# Tuning a nanobody against a CARD domain-containing protein

The target is a CARD domain-containing protein from Cyanobacteriota.

Target sequence: MNASTLRQLWSLIEDTHTNILLEVNDAELIQQLLRRLENQKLISSEEMKVIRAYISSRLPLIRDLAMLRRGCT

Starting nanobody, numbered sequentially along the chain: EVQLVESGGGLVQPGGSLRLSCAASGFTFSRYHMGWFRQAPGQEREFVALIIPRRGFTDYSDSAKGRFTISRDNAKNTVYLQMNSLKPEDTGVYFCAAASRHAFLFEADFYDYWGQGTQVTVSS

Structure prediction before any mutation:
Amino acid sequence: MNASTLRQLWSLIEDTHTNILLEVNDAELIQQLLRRLENQKLISSEEMKVIRAYISSRLPLIRDLAMLRRGCT
Amino acid sequence: EVQLVESGGGLVQPGGSLRLSCAASGFTFSRYHMGWFRQAPGQEREFVALIIPRRGFTDYSDSAKGRFTISRDNAKNTVYLQMNSLKPEDTGVYFCAAASRHAFLFEADFYDYWGQGTQVTVSS
Repeated sequence: MNASTLRQLWSLIEDTHTNILLEVNDAELIQQLLRRLENQKLISSEEMKVIRAYISSRLPLIRDLAMLRRGCT
Repeated sequence: EVQLVESGGGLVQPGGSLRLSCAASGFTFSRYHMGWFRQAPGQEREFVALIIPRRGFTDYSDSAKGRFTISRDNAKNTVYLQMNSLKPEDTGVYFCAAASRHAFLFEADFYDYWGQGTQVTVSS
């Protein structure tokens, strides 16, 4: 996964409401993030598999960052 | 006054190991995300590793994953980078950084405080 795609993905995560990041189940959260990223750029099926695995392995990190965001607001 | 002071850099042969330390003062260390970045001559600062507060979740660049380990000791206000299986391409100045933001932790521009750096040279 290239740096531009990684930056775009984390920008989408930042733009996602903390309620969604914390309360939507794993499979649905992964799918929502992938759909939103795909709406912004063309992504090959091979690259999509890499991005899906990336998000899946980092769900605990993503959710804990969202918890911290909610606590600061 | 905020200070981040890196140490532990040096000259090492390929395949070797180094442990970097970063001593922090002047802010509430336990509330800050900590990161390591590196910069080779003529290059931009490159993300290496991050560790968030509380549960201590970590993440790494692709080049660091599996070889480097970031850790923190809140009692000592210190963050560490254990670097194993070092390669010539790991050569550069390593910077410790601290961020209060809860997003964009892979980007240098979003870190609030920076150390002066410690040189790591991997050469035969």

All structures and outcomes here are computed predictions, and none has been verified by measurement.

## CDR2 and the target helix around D64

Problem: Assume R54F and F57Y are introduced into the binder. Is binding predicted to drop?

Solution: No, it is predicted to rise. F54 gives up arginine's salt bridge to target D64 but stays against target L68, a plausible partner for a nonpolar ring. Y57 covers target P60, L61 and D64, as phenylalanine does. Neither mutation can be credited alone, and both enter the parent sequence, on which the next variant is built.

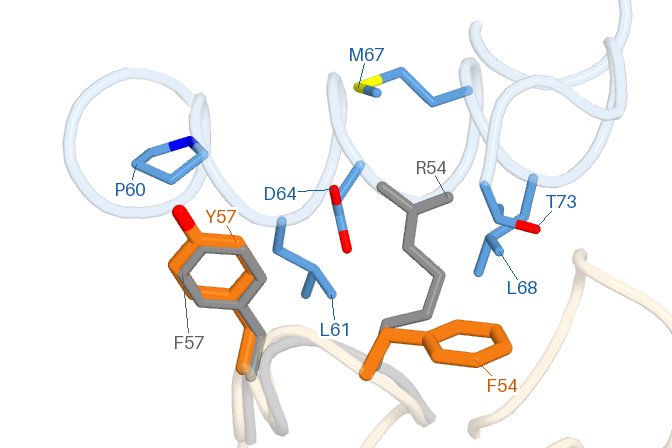
R54F and F57Y near target P60, L61, D64 and L68, with old side chains gray, new ones orange and target residues blue. Here and below, any dashes link polar atoms that lie close in one sampled model; some don't hold up in repeat predictions, and the text doesn't count them.

Problem: Y57A: good idea or bad idea for binding?

Solution: Good idea, as predicted affinity rises. Alanine keeps only the contact with target L61, so the gain comes despite lost contacts. The ring may be too bulky for this spot. A57 joins the parent sequence.

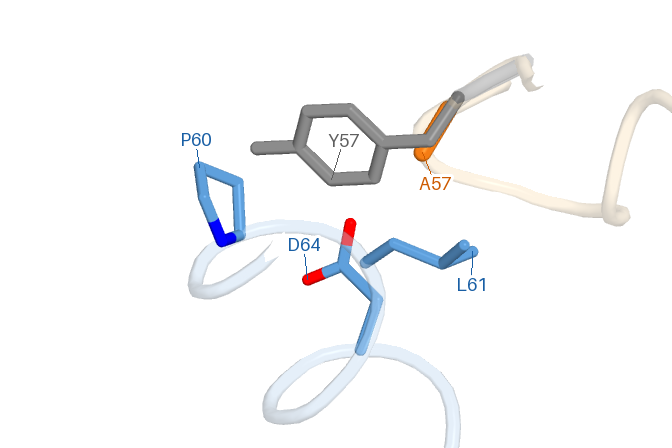
Y57A beside target P60, L61 and D64.

Problem: Is R31N with I52W an upgrade?

Solution: No, it is a large predicted downgrade. In the parent sequence, R31 in CDR1 has no steady partner, while I52 rests against target L61 and D64. The variant cannot be placed reliably, so crowding by tryptophan is only a guess.

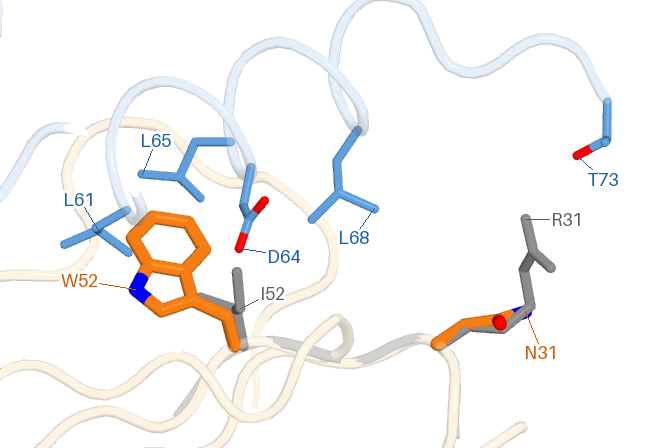
R31N and I52W laid onto the parent's pose, near target L61, D64, L65 and L68.

Problem: Is I52T likely to make the binder stickier?

Solution: No, it is predicted to be less sticky. Threonine hydrogen-bonds to target D64 but loses isoleucine's contact with target L61, and binder F104 parts from target E14. In this background, the new bond apparently fails to cover those losses.

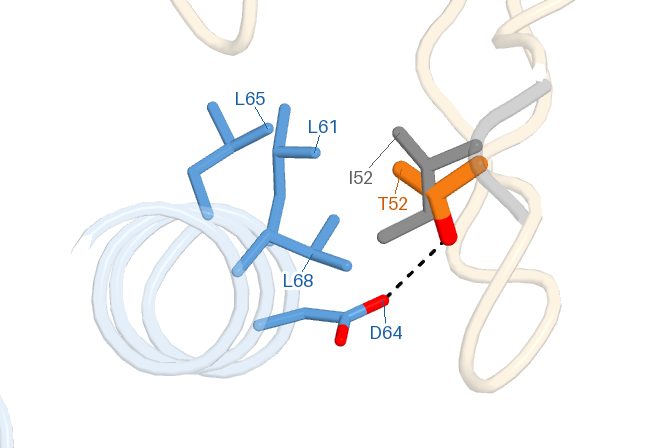
I52T among target L61, D64, L65 and L68.

## Charged and nonpolar contacts across CDR2 and CDR3

Problem: If we swap in D59S and E107H, does the binder hold on any differently?

Solution: Yes, it is predicted to lose much of its hold, and no dependable binding position emerges. The mutations remove the acids that form salt bridges from binder D59 to target R58 and from binder E107 to target R7. Either loss could contribute.

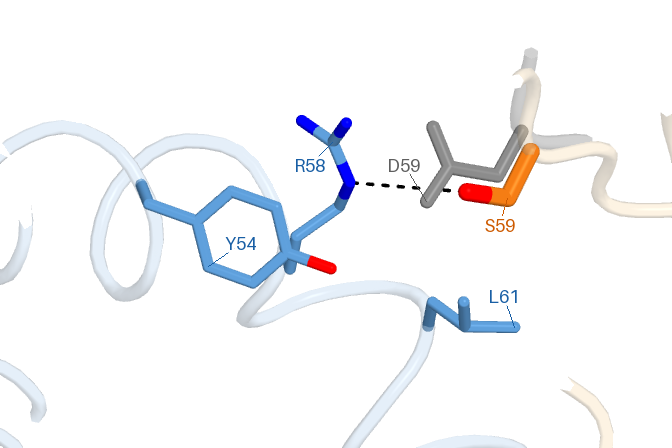
D59S near target Y54, R58 and L61.

Problem: Assume L105I is introduced. Is binding predicted to drop?

Solution: No, it is predicted to stay about level. Leucine only grazes target L65, and isoleucine sits more fully against it. Rearranging this nonpolar contact seems to matter little, and the parent sequence keeps L105.

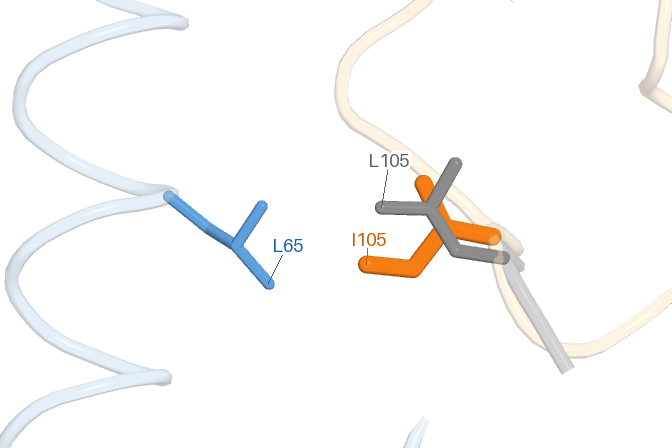
L105I next to target L65.

Problem: How about I52N: good idea or bad?

Solution: Bad idea, as predicted binding drops sharply. Asparagine hydrogen-bonds to target D64 and reaches target L68, but leaves target L61. Its polar amide may be poorly suited to these leucine surroundings, even with a bonding partner.

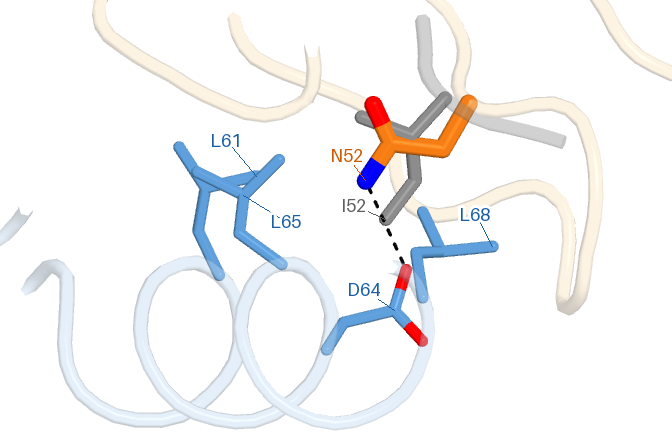
I52N among target L61, D64, L65 and L68.

Problem: Is R55H with F106L an upgrade?

Solution: No, it is a steep downgrade in the model. H55 loses arginine's salt bridge to target D64 and only brushes target D64 and M67. L106 trades a ring resting on target W10 for glancing contacts with target L6, W10 and Y54. Both loops lose contact, so the blame cannot be divided.

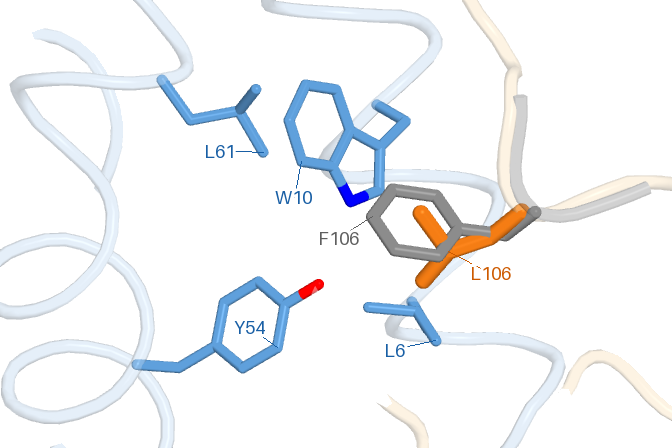
F106L near target L6, W10, Y54 and L61.

Problem: Are L50V and E107Y likely to make the binder stickier?

Solution: No, predicted binding is about unchanged. The shorter V50 loses a faint contact with target L61. Y107 lies against target R7 in place of a salt bridge, which suggests that a charge is not essential here. Neither mutation is kept.

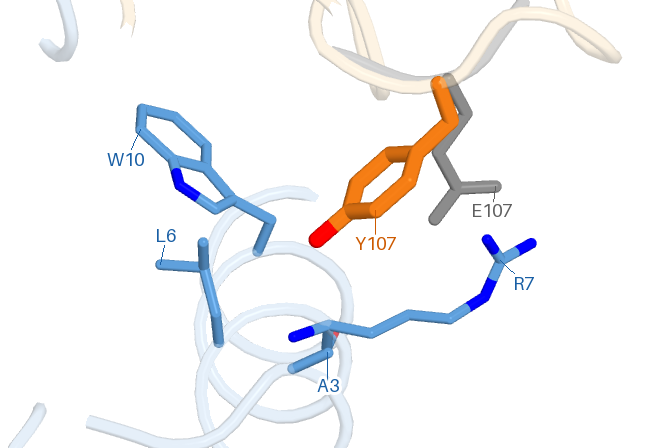
E107Y near target A3, L6, R7 and W10.

Problem: If we swap in D59L, does the binder's grip change?

Solution: Yes, the predicted grip is far weaker, and the variant's placement becomes uncertain. Binder D59 lies against target R58 and L61 and pairs with that arginine's charge. Leucine cannot form the salt bridge, which probably explains the loss.

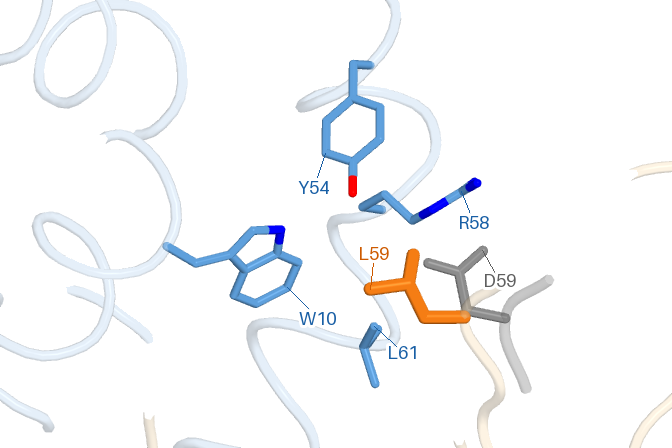
D59L near target W10, Y54, R58 and L61.

Problem: Assume H102W is introduced. Is binding predicted to drop?

Solution: Yes, it is predicted to drop steeply. H102 touches target L68 and R69 and hydrogen-bonds to the backbone of that leucine. Tryptophan loses the bond and spreads over target I13, E14, L21, L65 and R69, while binder I52 and F104 shift their contacts. The broader surface seems a poor substitute for histidine's specific fit.

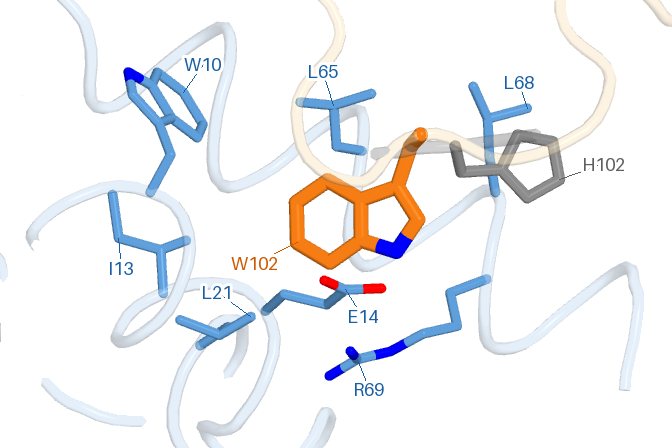
H102W amid target I13, E14, L21, L65, L68 and R69.

Problem: A57T with E107D: good idea or bad idea?

Solution: Good idea, as computed affinity rises. T57 stays on target L61 and adds a hydrogen bond to target D64, while the shorter D107 preserves the salt bridge to target R7. Binder L105 also settles on target L65, and binder K65 is no longer near the like charge of target R58. Any of these changes may help, and both mutations enter the parent sequence.

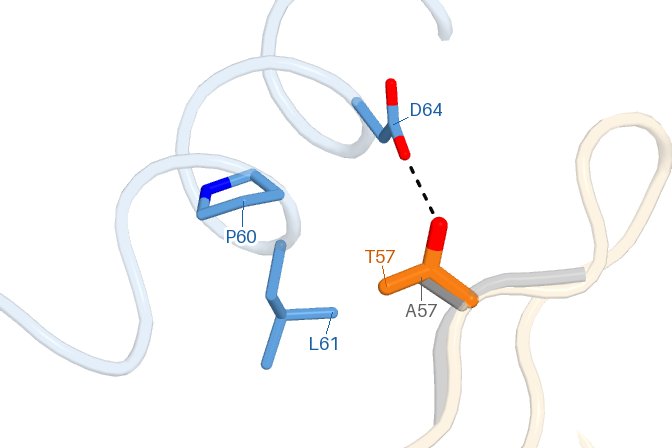
A57T beside target P60, L61 and D64.

Problem: Is I52T with A103G an upgrade?

Solution: Yes, it is a predicted upgrade. T52 both touches and hydrogen-bonds to target D64, while G103, like the alanine it replaces, only skims the target. Binder R55 gains a hydrogen bond to the backbone of target C72, and several CDR3 contacts rearrange.

I52T alone lowers predicted binding in the earlier background, so the difference may come from glycine's flexibility or from the T57 and D107 now present. Both new mutations join the parent sequence.

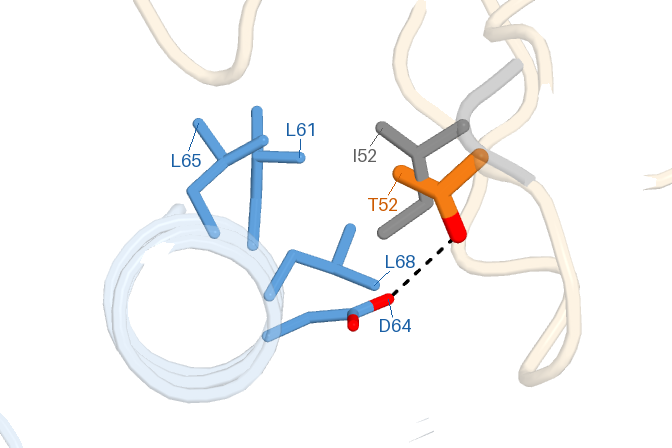
I52T among target L61, D64, L65 and L68.

## CDR2 and the target stretch from P60 to T73

Problem: Is R55L likely to make the binder stickier?

Solution: No, it is expected to be less sticky. R55 lies along target D64 and M67, forms a salt bridge with that aspartate and hydrogen-bonds to the backbone of target C72. Leucine merely touches target D64, which suggests that arginine's charge and reach both count.

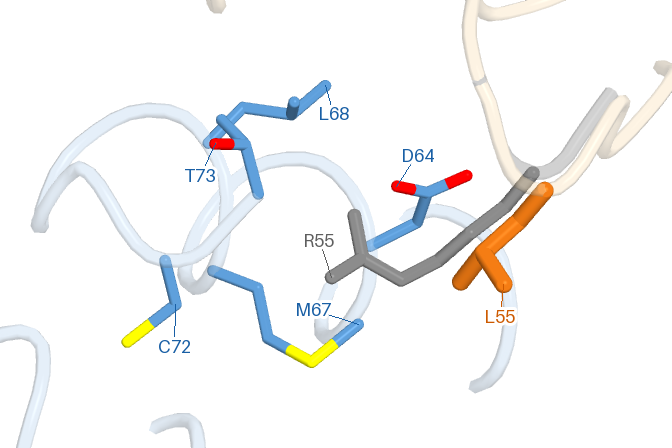
R55L near target D64, M67 and C72.

Problem: If we swap in R55Y and F104M, does the binder hold on any differently?

Solution: Yes, its modelled hold weakens. Y55 still covers target D64 and M67 but makes neither of arginine's polar links. F104 rests on target L6, R7 and W10, with a backbone hydrogen bond to target E14, whereas M104 meets only target W10 and S11. Either mutation could be responsible.

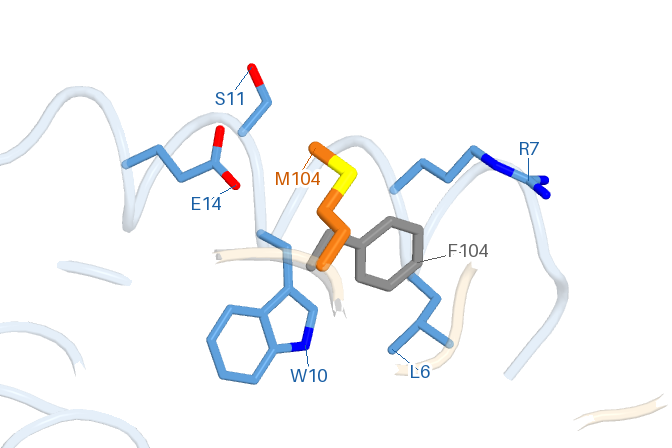
F104M near target L6, R7, W10, S11 and E14.

Problem: Assume R55L and D59E are introduced. Is binding predicted to drop?

Solution: Yes, it is predicted to drop. L55 again lacks arginine's polar links, and E59 stays on target L61 but loses the salt bridge to target R58 despite keeping its charge. Since R55L alone also lowers predicted binding, the cost of the longer acid is unclear.

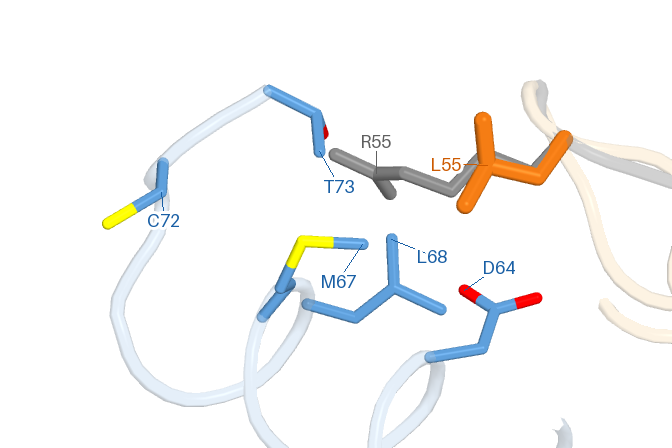
R55L beside target D64, M67, L68 and C72.

Problem: P53V with R55N: good idea or bad?

Solution: Bad idea, as predicted affinity falls a long way. V53 touches target L68, as proline does. N55 hydrogen-bonds to target D64 but gives up the salt bridge and the links to target M67 and C72. Losing proline's rigidity may also unsettle the loop, though no variant isolates that effect.

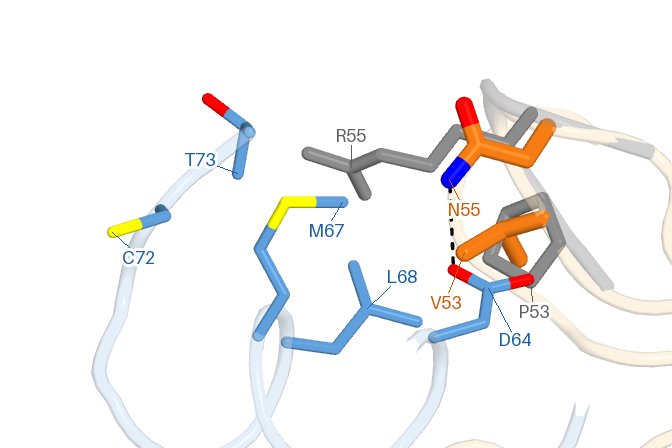
P53V and R55N near target D64, M67, L68 and C72.

Problem: Is T57S an upgrade?

Solution: No, it is a major predicted downgrade. Serine keeps threonine's contacts with target L61 and D64, including the hydrogen bond, so these do not explain the result. Elsewhere, binder R55 loses both polar links and binder F106 leaves target L61. Threonine's methyl group may help hold the interface in position.

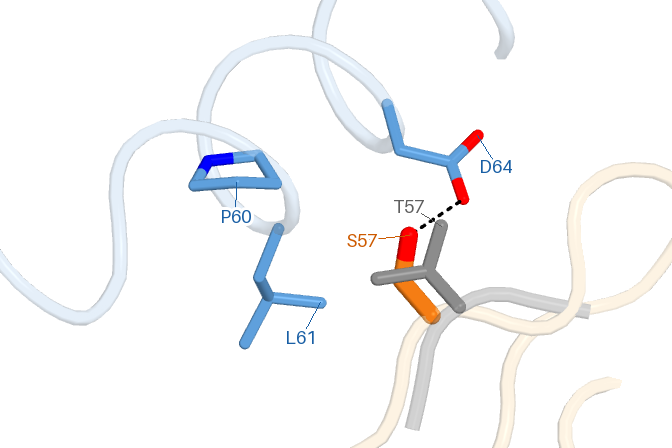
T57S beside target P60, L61 and D64.

Problem: Are F54G and T57A likely to make the binder stickier?

Solution: No, it is predicted to be far less sticky. G54 has no ring to lay against target L68 and T73, and A57 lacks the hydroxyl that bonds to target D64. Binder T52 and R55 lose interactions too, so the disturbance appears to spread through CDR2.

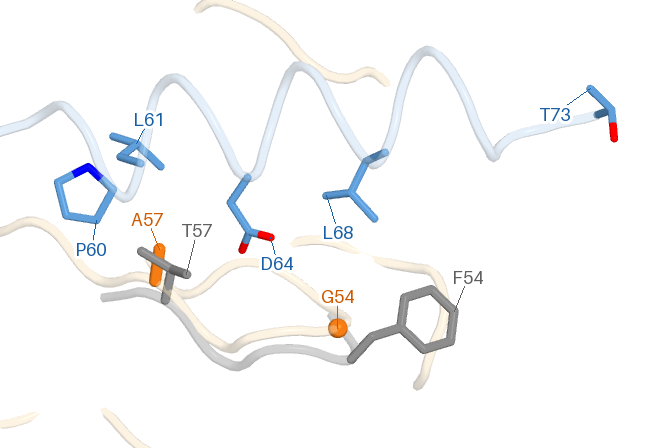
F54G and T57A near target P60, L61, D64, L68 and T73.

## The whole interface

The best variant overall carries I52T, R54F, F57T, A103G and E107D. It is predicted to bind far better than the starting nanobody, and its interface is modelled with confidence.

Final sequence: EVQLVESGGGLVQPGGSLRLSCAASGFTFSRYHMGWFRQAPGQEREFVALITPFRGTTDYSDSAKGRFTISRDNAKNTVYLQMNSLKPEDTGVYFCAAASRHGFLFDADFYDYWGQGTQVTVSS

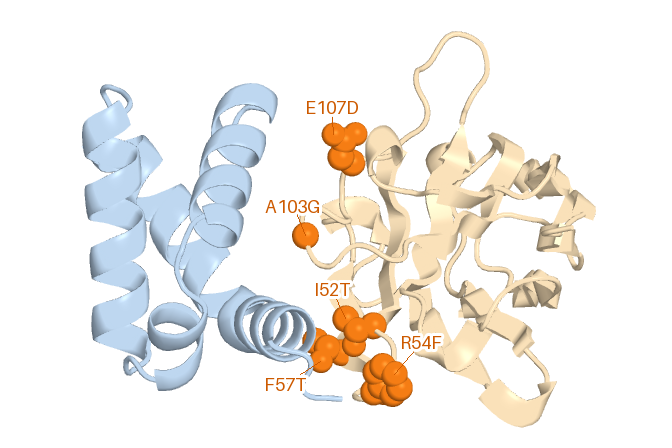
The final complex, with the target pale blue, the binder pale orange and side chains that differ from the start as orange spheres.

The predictions favor a CDR2 that surrounds target D64 with polar partners: threonines at binder positions 52 and 57 and arginine at 55, with T52 supported only alongside T57, G103 and D107. Binder P53 and F54 cover target L68, and aspartate at 59 pairs with target R58. In CDR3, they favor histidine at 102 beside target L68 and R69, phenylalanines at 104 and 106 against target W10, and a partner for target R7 at 107, where an acid serves and tyrosine seems tolerated.

They argue against asparagine at 52, tyrosine or serine at 57, tryptophan at 102, and removing the charge at 55 or 59. Tryptophan at 52, glycine at 54 and loss of either CDR3 phenylalanine also look unfavorable, though each appears only together with another mutation.